# Mutants of a minibinder against YALI0F18403p

The target was the fungal protein YALI0F18403p.

Target sequence: MKIKIKTLIGKEIEMDVEPEDQISVLKEKIEELEGIPPAQQRLVFTGKQLQDEKTIAENKIEAGASLHLVLALRGGN

Starting binder sequence: SSLEKELIDILANAIKRVRGKSAEEIAAIAKEVLNSKEFKDIFKRGGVSEETLQKIIDNFIEVFEDADEEDAEEIFVLQSAEAVEVFEELSQ

The predicted pose of the binder on its target:
């Protein structure tokens, strides 16, 4: 299923995910597309920060959903 | 840079204001701070276009829609740090 990930400056990243995929897998896919290490990624859906060990389905993320990518930049910015 | 320090000061004060607040209150503070003349003027003085600035403001505030209280304060801190980095990259 397709989802969208939106950044602070308004960039939208579209990707394919499966309901059984863990959020950690999603962060790895983002790294493949954008080069951002998973440790720097915080994914937010419906105002809630998503936990790495939870699945797409557990978070009730459906096709066409928009997630927010918030960056926890290294060095404690 | 003087502009970067001004931005950091505005956001640091906002971070102090959000401490211990409800998610609804934090969303309101985000709207107030990011729509303030002081915040906007820093970006404009740094040469950031009005269009780009408005996208940053909208996307920053949008993250707090229906935010969970446990996460909202941390998200505000992270978004503030990212906004400073984005400003540094975009400004000349």
């Amino acid at each position: 299923m397709k989802i969208k990930i939106k950044t602070l400056i308004g960039k939208e990243i579209e990707m394919d995910v499966e309901p059984e995929d863990q959020i950690s897998v999603l962060k790895e896919k983002i790294e493949e597309l954008e080069g951002i290490p998973p440790a720097q990624q915080r994914l937010v859906f419906t105002g809630k920060q998503l936990q790495d060990e939870k699945t797409i389905a557990e978070n009730k993320i459906e096709a066409g959903a928009s997630l927010h990518l918030v960056l926890a930049l290294r060095g404690g910015n | 840079s003087s502009l970067e320090k001004e931005l950091i000061d505005i956001l640091a004060n906002a971070i102090k204001r959000v401490r211990g607040k409800s998610a609804e209150e934090i969303a309101a503070i985000a709207k107030e701070v990011l729509n303030s003349k002081e915040f906007k003027d820093i970006f404009k003085r740094g040469g950031v276009s009005e269009e780009t600035l408005q996208k940053i403001i909208d996307n920053f505030i949008e993250v707090f829609e229906d935010a969970d209280e446990e996460d909202a304060e941390e998200i505000f801190v992270l978004q503030s740090a990212e906004a400073v980095e984005v400003f540094e990259e975009l400004s000349q």

All structures and binding outcomes were predicted from models of the interface rather than measured.

## T52M, K55T, A83V and E85M

In the starting binder, T52 had no stable contact, K55 grazed target L8 and I9, A83 grazed target L8, and E85 lay against target L73. In the T52M/K55T/A83V/E85M mutant, predicted recognition of the target was better, and it became the parent.

Binder M52 and T55 both packed against target I9, while V83 and M85 kept the earlier contacts. Binder N59 gained a hydrogen bond to the backbone of target T7. Fuller burial of the hydrophobic I9 probably helped, although no mutation was isolated.

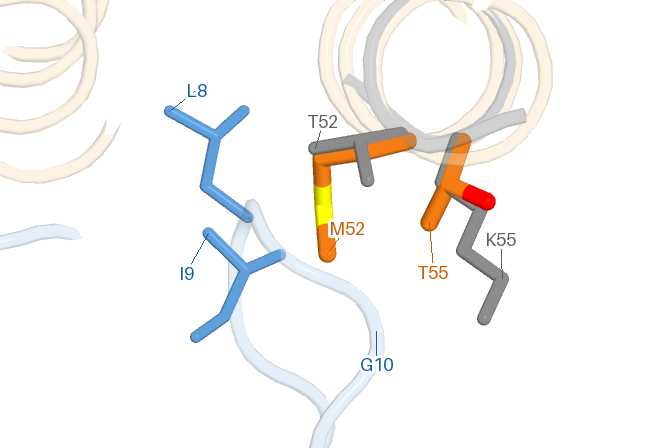
Binder K55T and T52M near target L8, I9 and G10, with old side chains gray, new ones orange and target residues blue. Each close-up shows one of several predicted models, with close polar atoms joined by dashes; the text follows the consensus of the predictions, so the two can differ.

## M52L, E62R, E74H and E82D

Parent M52 touched target I9, and E62 formed a salt bridge with target K6 and a hydrogen bond with target H68. Parent E74 and E82 hydrogen-bonded to target Q49 and the target L71 backbone, respectively. The computed annotation for M52L/E62R/E74H/E82D was strongly affinity-reducing, and the parent was kept.

No reliable complex emerged. Placing arginine beside the positive target K6 may have caused repulsion, and the shorter binder D82 may have fallen short of its partner.

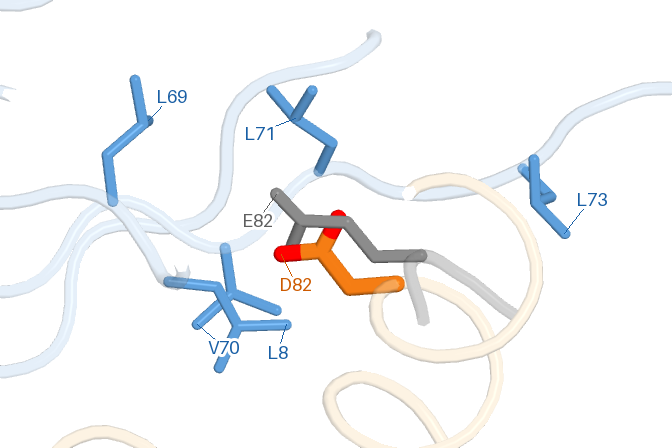
Binder E82D beside target L8, V70, L71 and L73.

## R45K, M52T, T55K and V83A

R45K altered a binder residue without steady contacts. M52T, T55K and V83A restored starting residues at two positions covering target I9 and one grazing target L8. Predicted affinity following these mutations turned out lower, so the parent stayed.

Binder T52 lost hold of target I9, K55 only brushed it, and N59 lost its bond to target T7. Contacts at binder positions 45 and 83 were unchanged. This supported a role for covering target I9, since retaining binder M85 did not preserve the full gain.

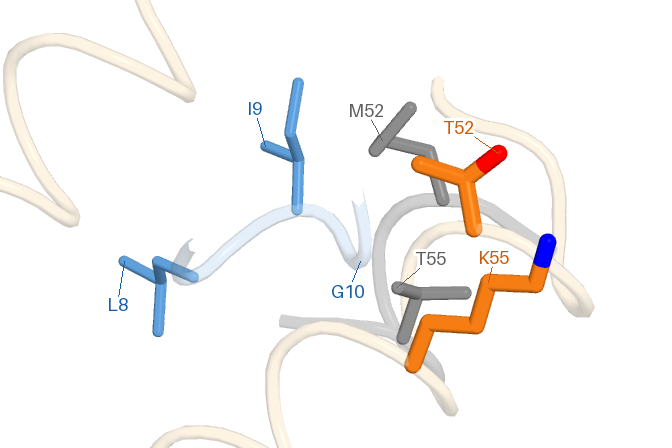
Binder T55K and M52T near target L8, I9 and G10.

## V63Y, I75L, V83W and V86W

Parent V63 contacted target H68, I75 met target V44 and Q49, V83 skimmed target L8, and V86 touched target I9. In the V63Y/I75L/V83W/V86W mutant, modelled recognition was far poorer, and it was discarded.

The binder could not be placed with confidence. Three large aromatic residues in place of valines plausibly crowded the interface or disturbed the binder's own helices, obscuring any effect of the milder I75L.

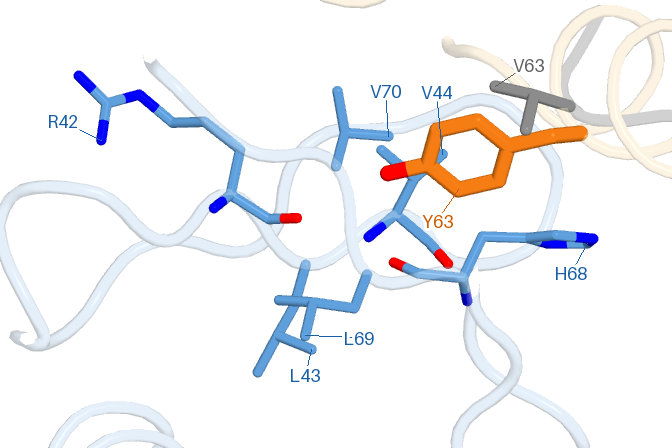
Binder V63Y, laid onto the parent's pose, near target V44, H68 and V70.

## I8T, V63T and D71H

Binder I8 made no lasting target contact, V63 rested on target H68, and D71 touched target Q49 and hydrogen-bonded to its backbone. The prediction classed I8T/V63T/D71H as strongly affinity-reducing, leaving the parent in place.

With no dependable pose, contacts could not explain the loss. A polar threonine at binder position 8 might have weakened the fold, but the three effects were not separable.

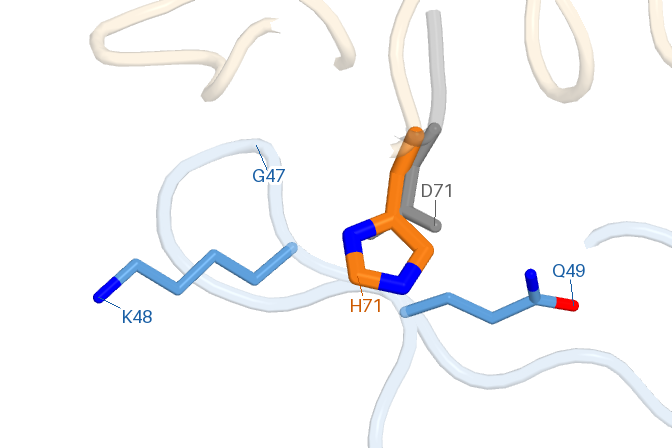
Binder D71H beside target G47, K48 and Q49.

## E65H, A67T, E82V and M85F

In the parent's loop, E65 brushed target T46 and G47, and A67 brushed the latter. Binder E82 packed against target L8 and L71, bonding to the L71 backbone, while M85 met target L73. Computed affinity following E65H/A67T/E82V/M85F was much lower, and none was retained.

Binder H65 stayed peripheral, T67 settled against target G47, and F85 remained on target L73. Binder V82 touched target L8, L71 and L73, but its side chain could not hydrogen-bond. The backbone bond between binder D68 and target G47 also disappeared. These polar losses probably outweighed the added packing.

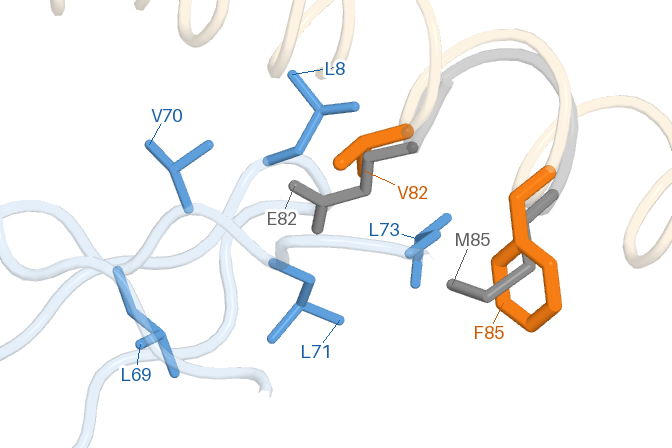
Binder E82V and M85F near target L8, L71 and L73.

## V63A, Q79S and M85E

Parent V63, Q79 and M85 lay against target H68, V70 and L73, respectively. In the V63A/Q79S/M85E mutant, predicted recognition was much poorer, so the parent stood.

The binding mode was uncertain. Shortening two central side chains probably left hydrophobic target surface uncovered, while glutamate returned a charge to the vicinity of a leucine.

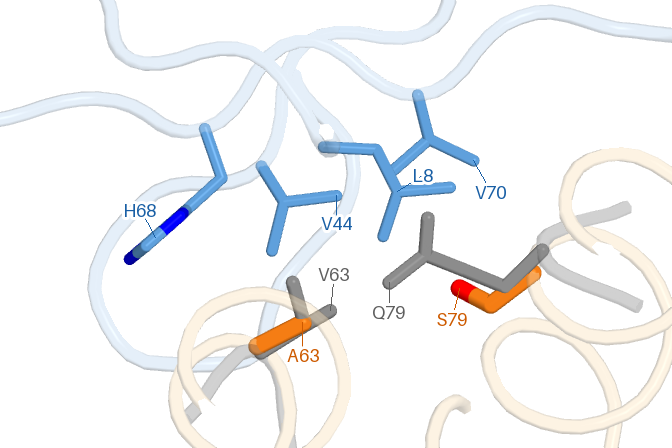
Binder V63A and Q79S near target L8, V44, H68 and V70.

## A27K, I61L and V63T

Parent A27 and I61 had no persistent target partners, whereas V63 touched target H68. The computed annotation for A27K/I61L/V63T was affinity-enhancing, and this mutant became the parent.

Binder T63 packed against target V44 and H68 and hydrogen-bonded to the histidine. Binder A67 and M85 gained contacts with target G47 and L71, respectively. However, binder D68 lost its contacts with target G47 and K48, and D71 its bond to target Q49. Threonine plausibly helped by offering a hydroxyl at the size of valine. The earlier loss with V63T therefore likely involved its companion mutations.

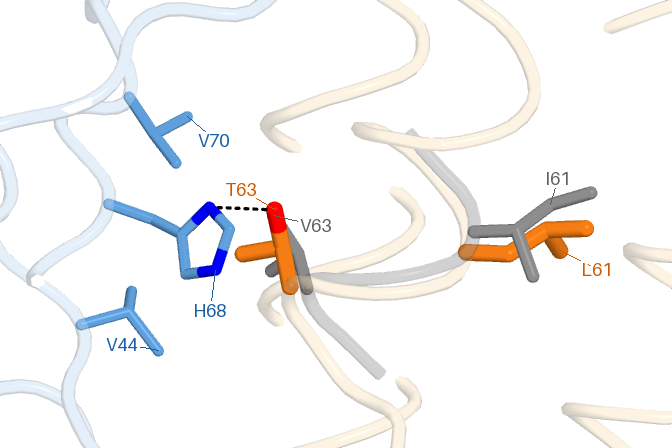
Binder V63T and I61L with target V44, H68 and V70.

## I75L and Q79L

On helix 5 of the parent, I75 contacted target V44 and Q79 contacted target V70. Modelled affinity following I75L/Q79L turned out higher, and both mutations were carried forward.

Binder L75 reached target G47 and Q49 as well as V44, and L79 stayed on target V70. Leucine's different branching may have fitted better at position 75, while at 79 it gave a hydrophobic valine a nonpolar partner. Either or both could have contributed.

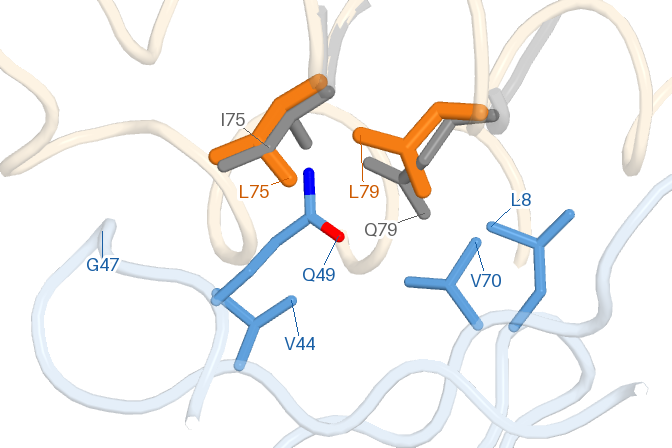
Binder I75L and Q79L near target V44, G47, Q49 and V70.

## T55L and E62W

Parent T55 covered target I9, and E62 paired with target K6 while touching target H68. In the T55L/E62W mutant, computed recognition was far poorer, and the parent was retained.

Binder L55 only skimmed target L8 and I9. Binder W62 spread across target K6, S66 and H68 but could not form the salt bridge. A broad aromatic contact apparently did not compensate for the lost charge pair and looser packing.

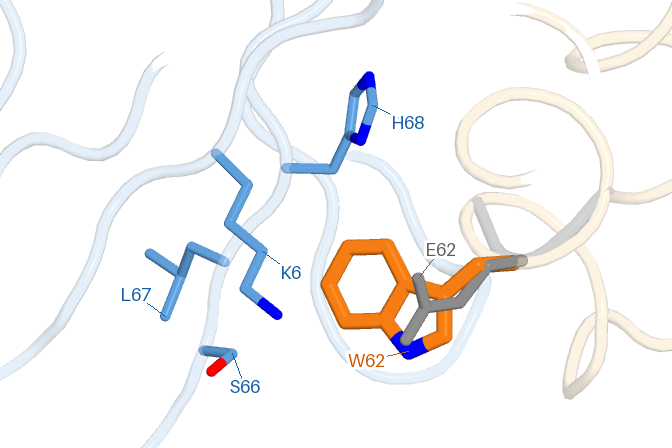
Binder E62W beside target K6, S66 and H68.

## E6Q, E24K and D71H

Binder E6 and E24 lacked stable target contacts, and in this parent D71 formed a salt bridge with target K48. The prediction classed E6Q/E24K/D71H as affinity-reducing, and it was set aside.

Binder H71 merely packed against target K48, which also lost a salt bridge with binder D68. Binder L78 gained contacts with target R42, Q49 and V70, while L75 left target Q49. Loss of the lysine's acidic partners was the likeliest cause.

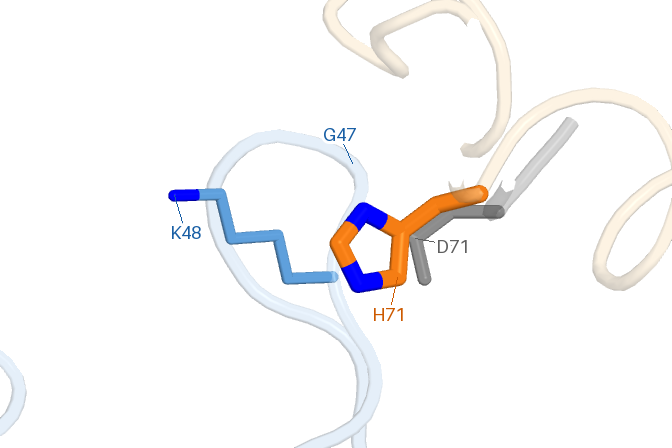
Binder D71H beside target G47 and K48.

## E62V, A67Y and D68E

Parent E62 and D68 formed salt bridges with target K6 and K48, respectively, and A67 sat against target G47. Predicted affinity following E62V/A67Y/D68E was much lower, so the parent remained.

No trustworthy pose was obtained. Valine could not pair with a lysine, and tyrosine may have been too bulky where the binder's loop approached the target backbone.

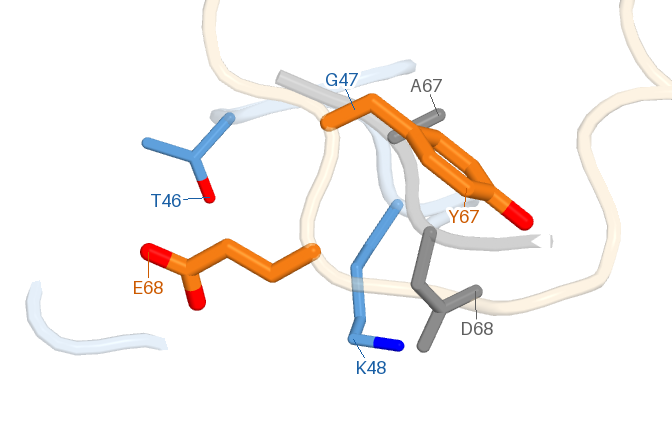
Binder A67Y and D68E, laid onto the parent's pose, near target T46, G47 and K48.

## D71T, L79Y, V86I and E88R

Parent D71 paired with target K48, L79 touched target V70, V86 touched target I9, and E88 had no regular partner. In the D71T/L79Y/V86I/E88R mutant, modelled recognition was far poorer, and it was dropped.

Binder T71 traded the salt bridge for a hydrogen bond to the target G47 backbone. Binder Y79 and I86 both reached target L8, but I56 lost that contact, and T63 lost its packing with target V44 and its bond to target H68. The larger side chains may have displaced well-seated neighbours.

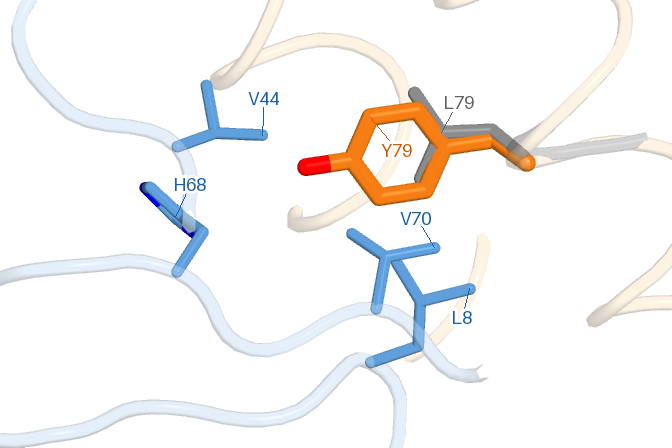
Binder L79Y among target L8, V44, H68 and V70.

## E4L, T63Y, A67Q and E82K

Parent E4 had no steady contact, T63 engaged target V44 and H68, A67 met target G47, and E82 lay against target L8, V70 and L71. The computed annotation for E4L/T63Y/A67Q/E82K was strongly affinity-reducing, and the parent was kept.

The complex was too uncertain to interpret. Tyrosine again may have overfilled binder position 63, though the charge reversal at 82 and added bulk at 67 were also candidates.

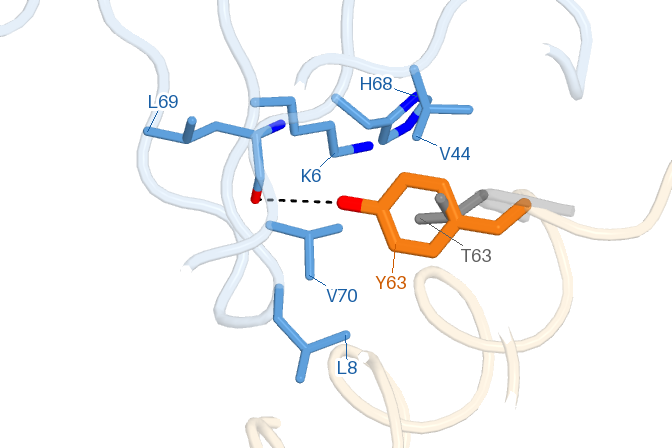
Binder T63Y near target K6, L8, V44, H68 and V70.

## D68W, E74H and E82L

Parent D68 paired with target K48, E74 hydrogen-bonded to target Q49, and E82 contacted target L8, V70 and L71. Expected affinity following D68W/E74H/E82L turned out much lower, and none was adopted.

The mutant had no well-defined placement. Removing three carboxylates probably stripped away polar interactions that helped orient the binder.

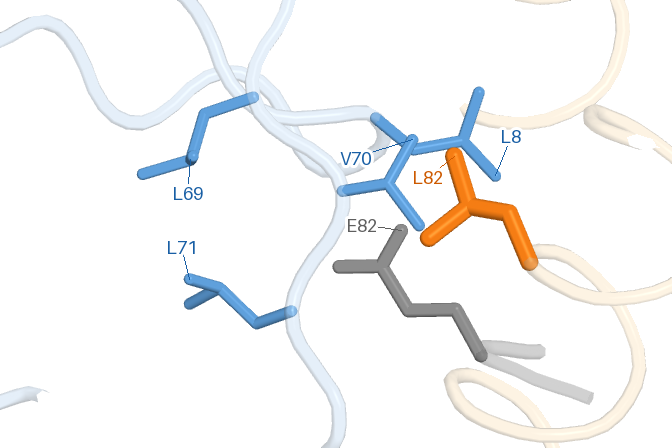
Binder E82L beside target L8, V70 and L71.

## T55V, T63V, D66G and D71S

Parent T55 touched target I9, T63 hydrogen-bonded to target H68, D66 rested on target T46, and D71 paired with target K48. In the T55V/T63V/D66G/D71S mutant, predicted recognition was poorer, so the parent stayed.

Both valines preserved packing, but binder V63 lacked the hydrogen bond, and G66 and S71 made only glancing contacts. Target K48 lost both salt bridges, and target Q49 lost its bond with binder E74. New packing by binder L78 and a backbone bond from binder E65 to target G47 apparently did not offset these losses.

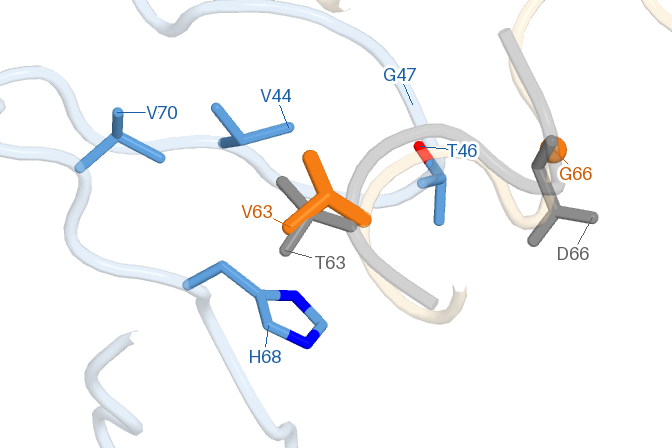
Binder T63V and D66G near target V44, T46, G47 and H68.

## I56Y and E82Y

Parent I56 packed against target L8 and I9, and E82 against target L8, V70 and L71. The prediction classed I56Y/E82Y as strongly affinity-reducing, and neither was retained.

Both tyrosines kept those partners, yet binder M52 and T55 came off target I9, and N59 lost its bond to target T7. The rings probably pushed helix 4 away from this target loop.

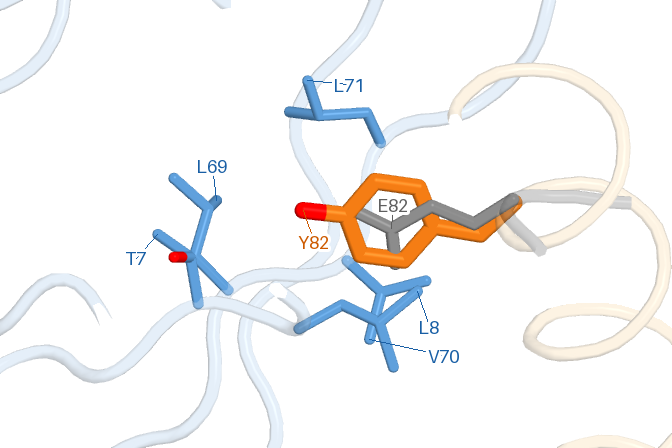
Binder E82Y near target T7, L8, V70 and L71.

## I56V, A67K and E82W

Parent I56 covered target L8 and I9, A67 touched target G47, and E82 met target L8, V70 and L71. Computed affinity following I56V/A67K/E82W was far lower, leaving the parent unchanged.

No convincing pose was found. Larger residues at binder positions 67 and 82 may have clashed, while valine offered less hydrophobic surface at 56.

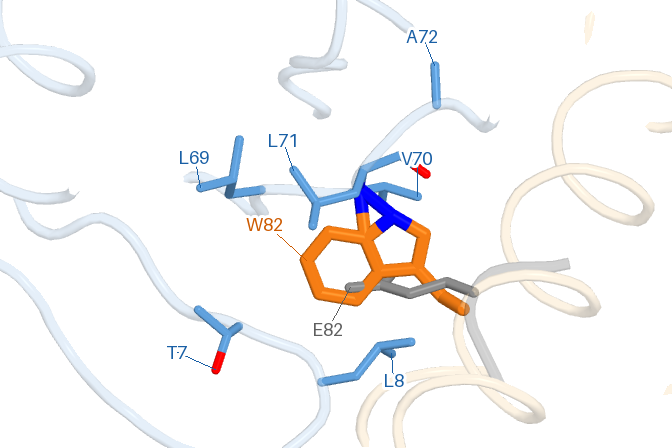
Binder E82W near target L8, V70, L71 and A72.

## The final design and the target's preferences

The best design carried A27K, T52M, K55T, I61L, V63T, I75L, Q79L, A83V and E85M. Its interface was confidently modelled, and its predicted binding was far better than that of the starting binder.

Final sequence: SSLEKELIDILANAIKRVRGKSAEEIKAIAKEVLNSKEFKDIFKRGGVSEEMLQTIIDNFLETFEDADEEDAEELFVLLSAEVVMVFEELSQ

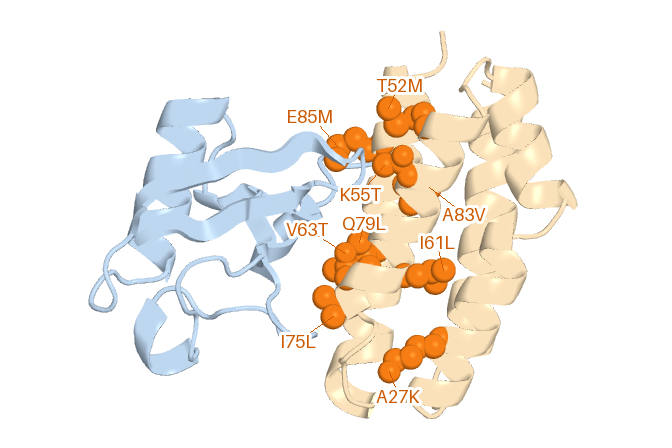
The final complex, with the target pale blue, the binder pale orange and side chains differing from the start as orange spheres.

The predictions favored moderately sized side chains over the target's hydrophobic patch. Binder M52, T55, I56 and V86 surrounded the target L8–I9 loop, whose neighbouring backbone hydrogen-bonded with binder N59. Binder L75, L79 and M85 covered target V44, V70 and L71, respectively.

Around this patch, they favored matched polar groups: a small hydroxyl residue at binder 63 for target H68, and acids at binder 62 for target K6, at 68 and 71 for target K48, and at 74 for target Q49. Every mutant that replaced binder E82 or enlarged A67 was predicted to be far worse, although each carried other mutations.

Since all mutations came in groups, these preferences remained inferences. The predictions argued against removing the acids facing target lysines, shrinking binder positions 63 and 79 together, and introducing bulky aromatics at 56, 62, 63, 67, 79 or 82.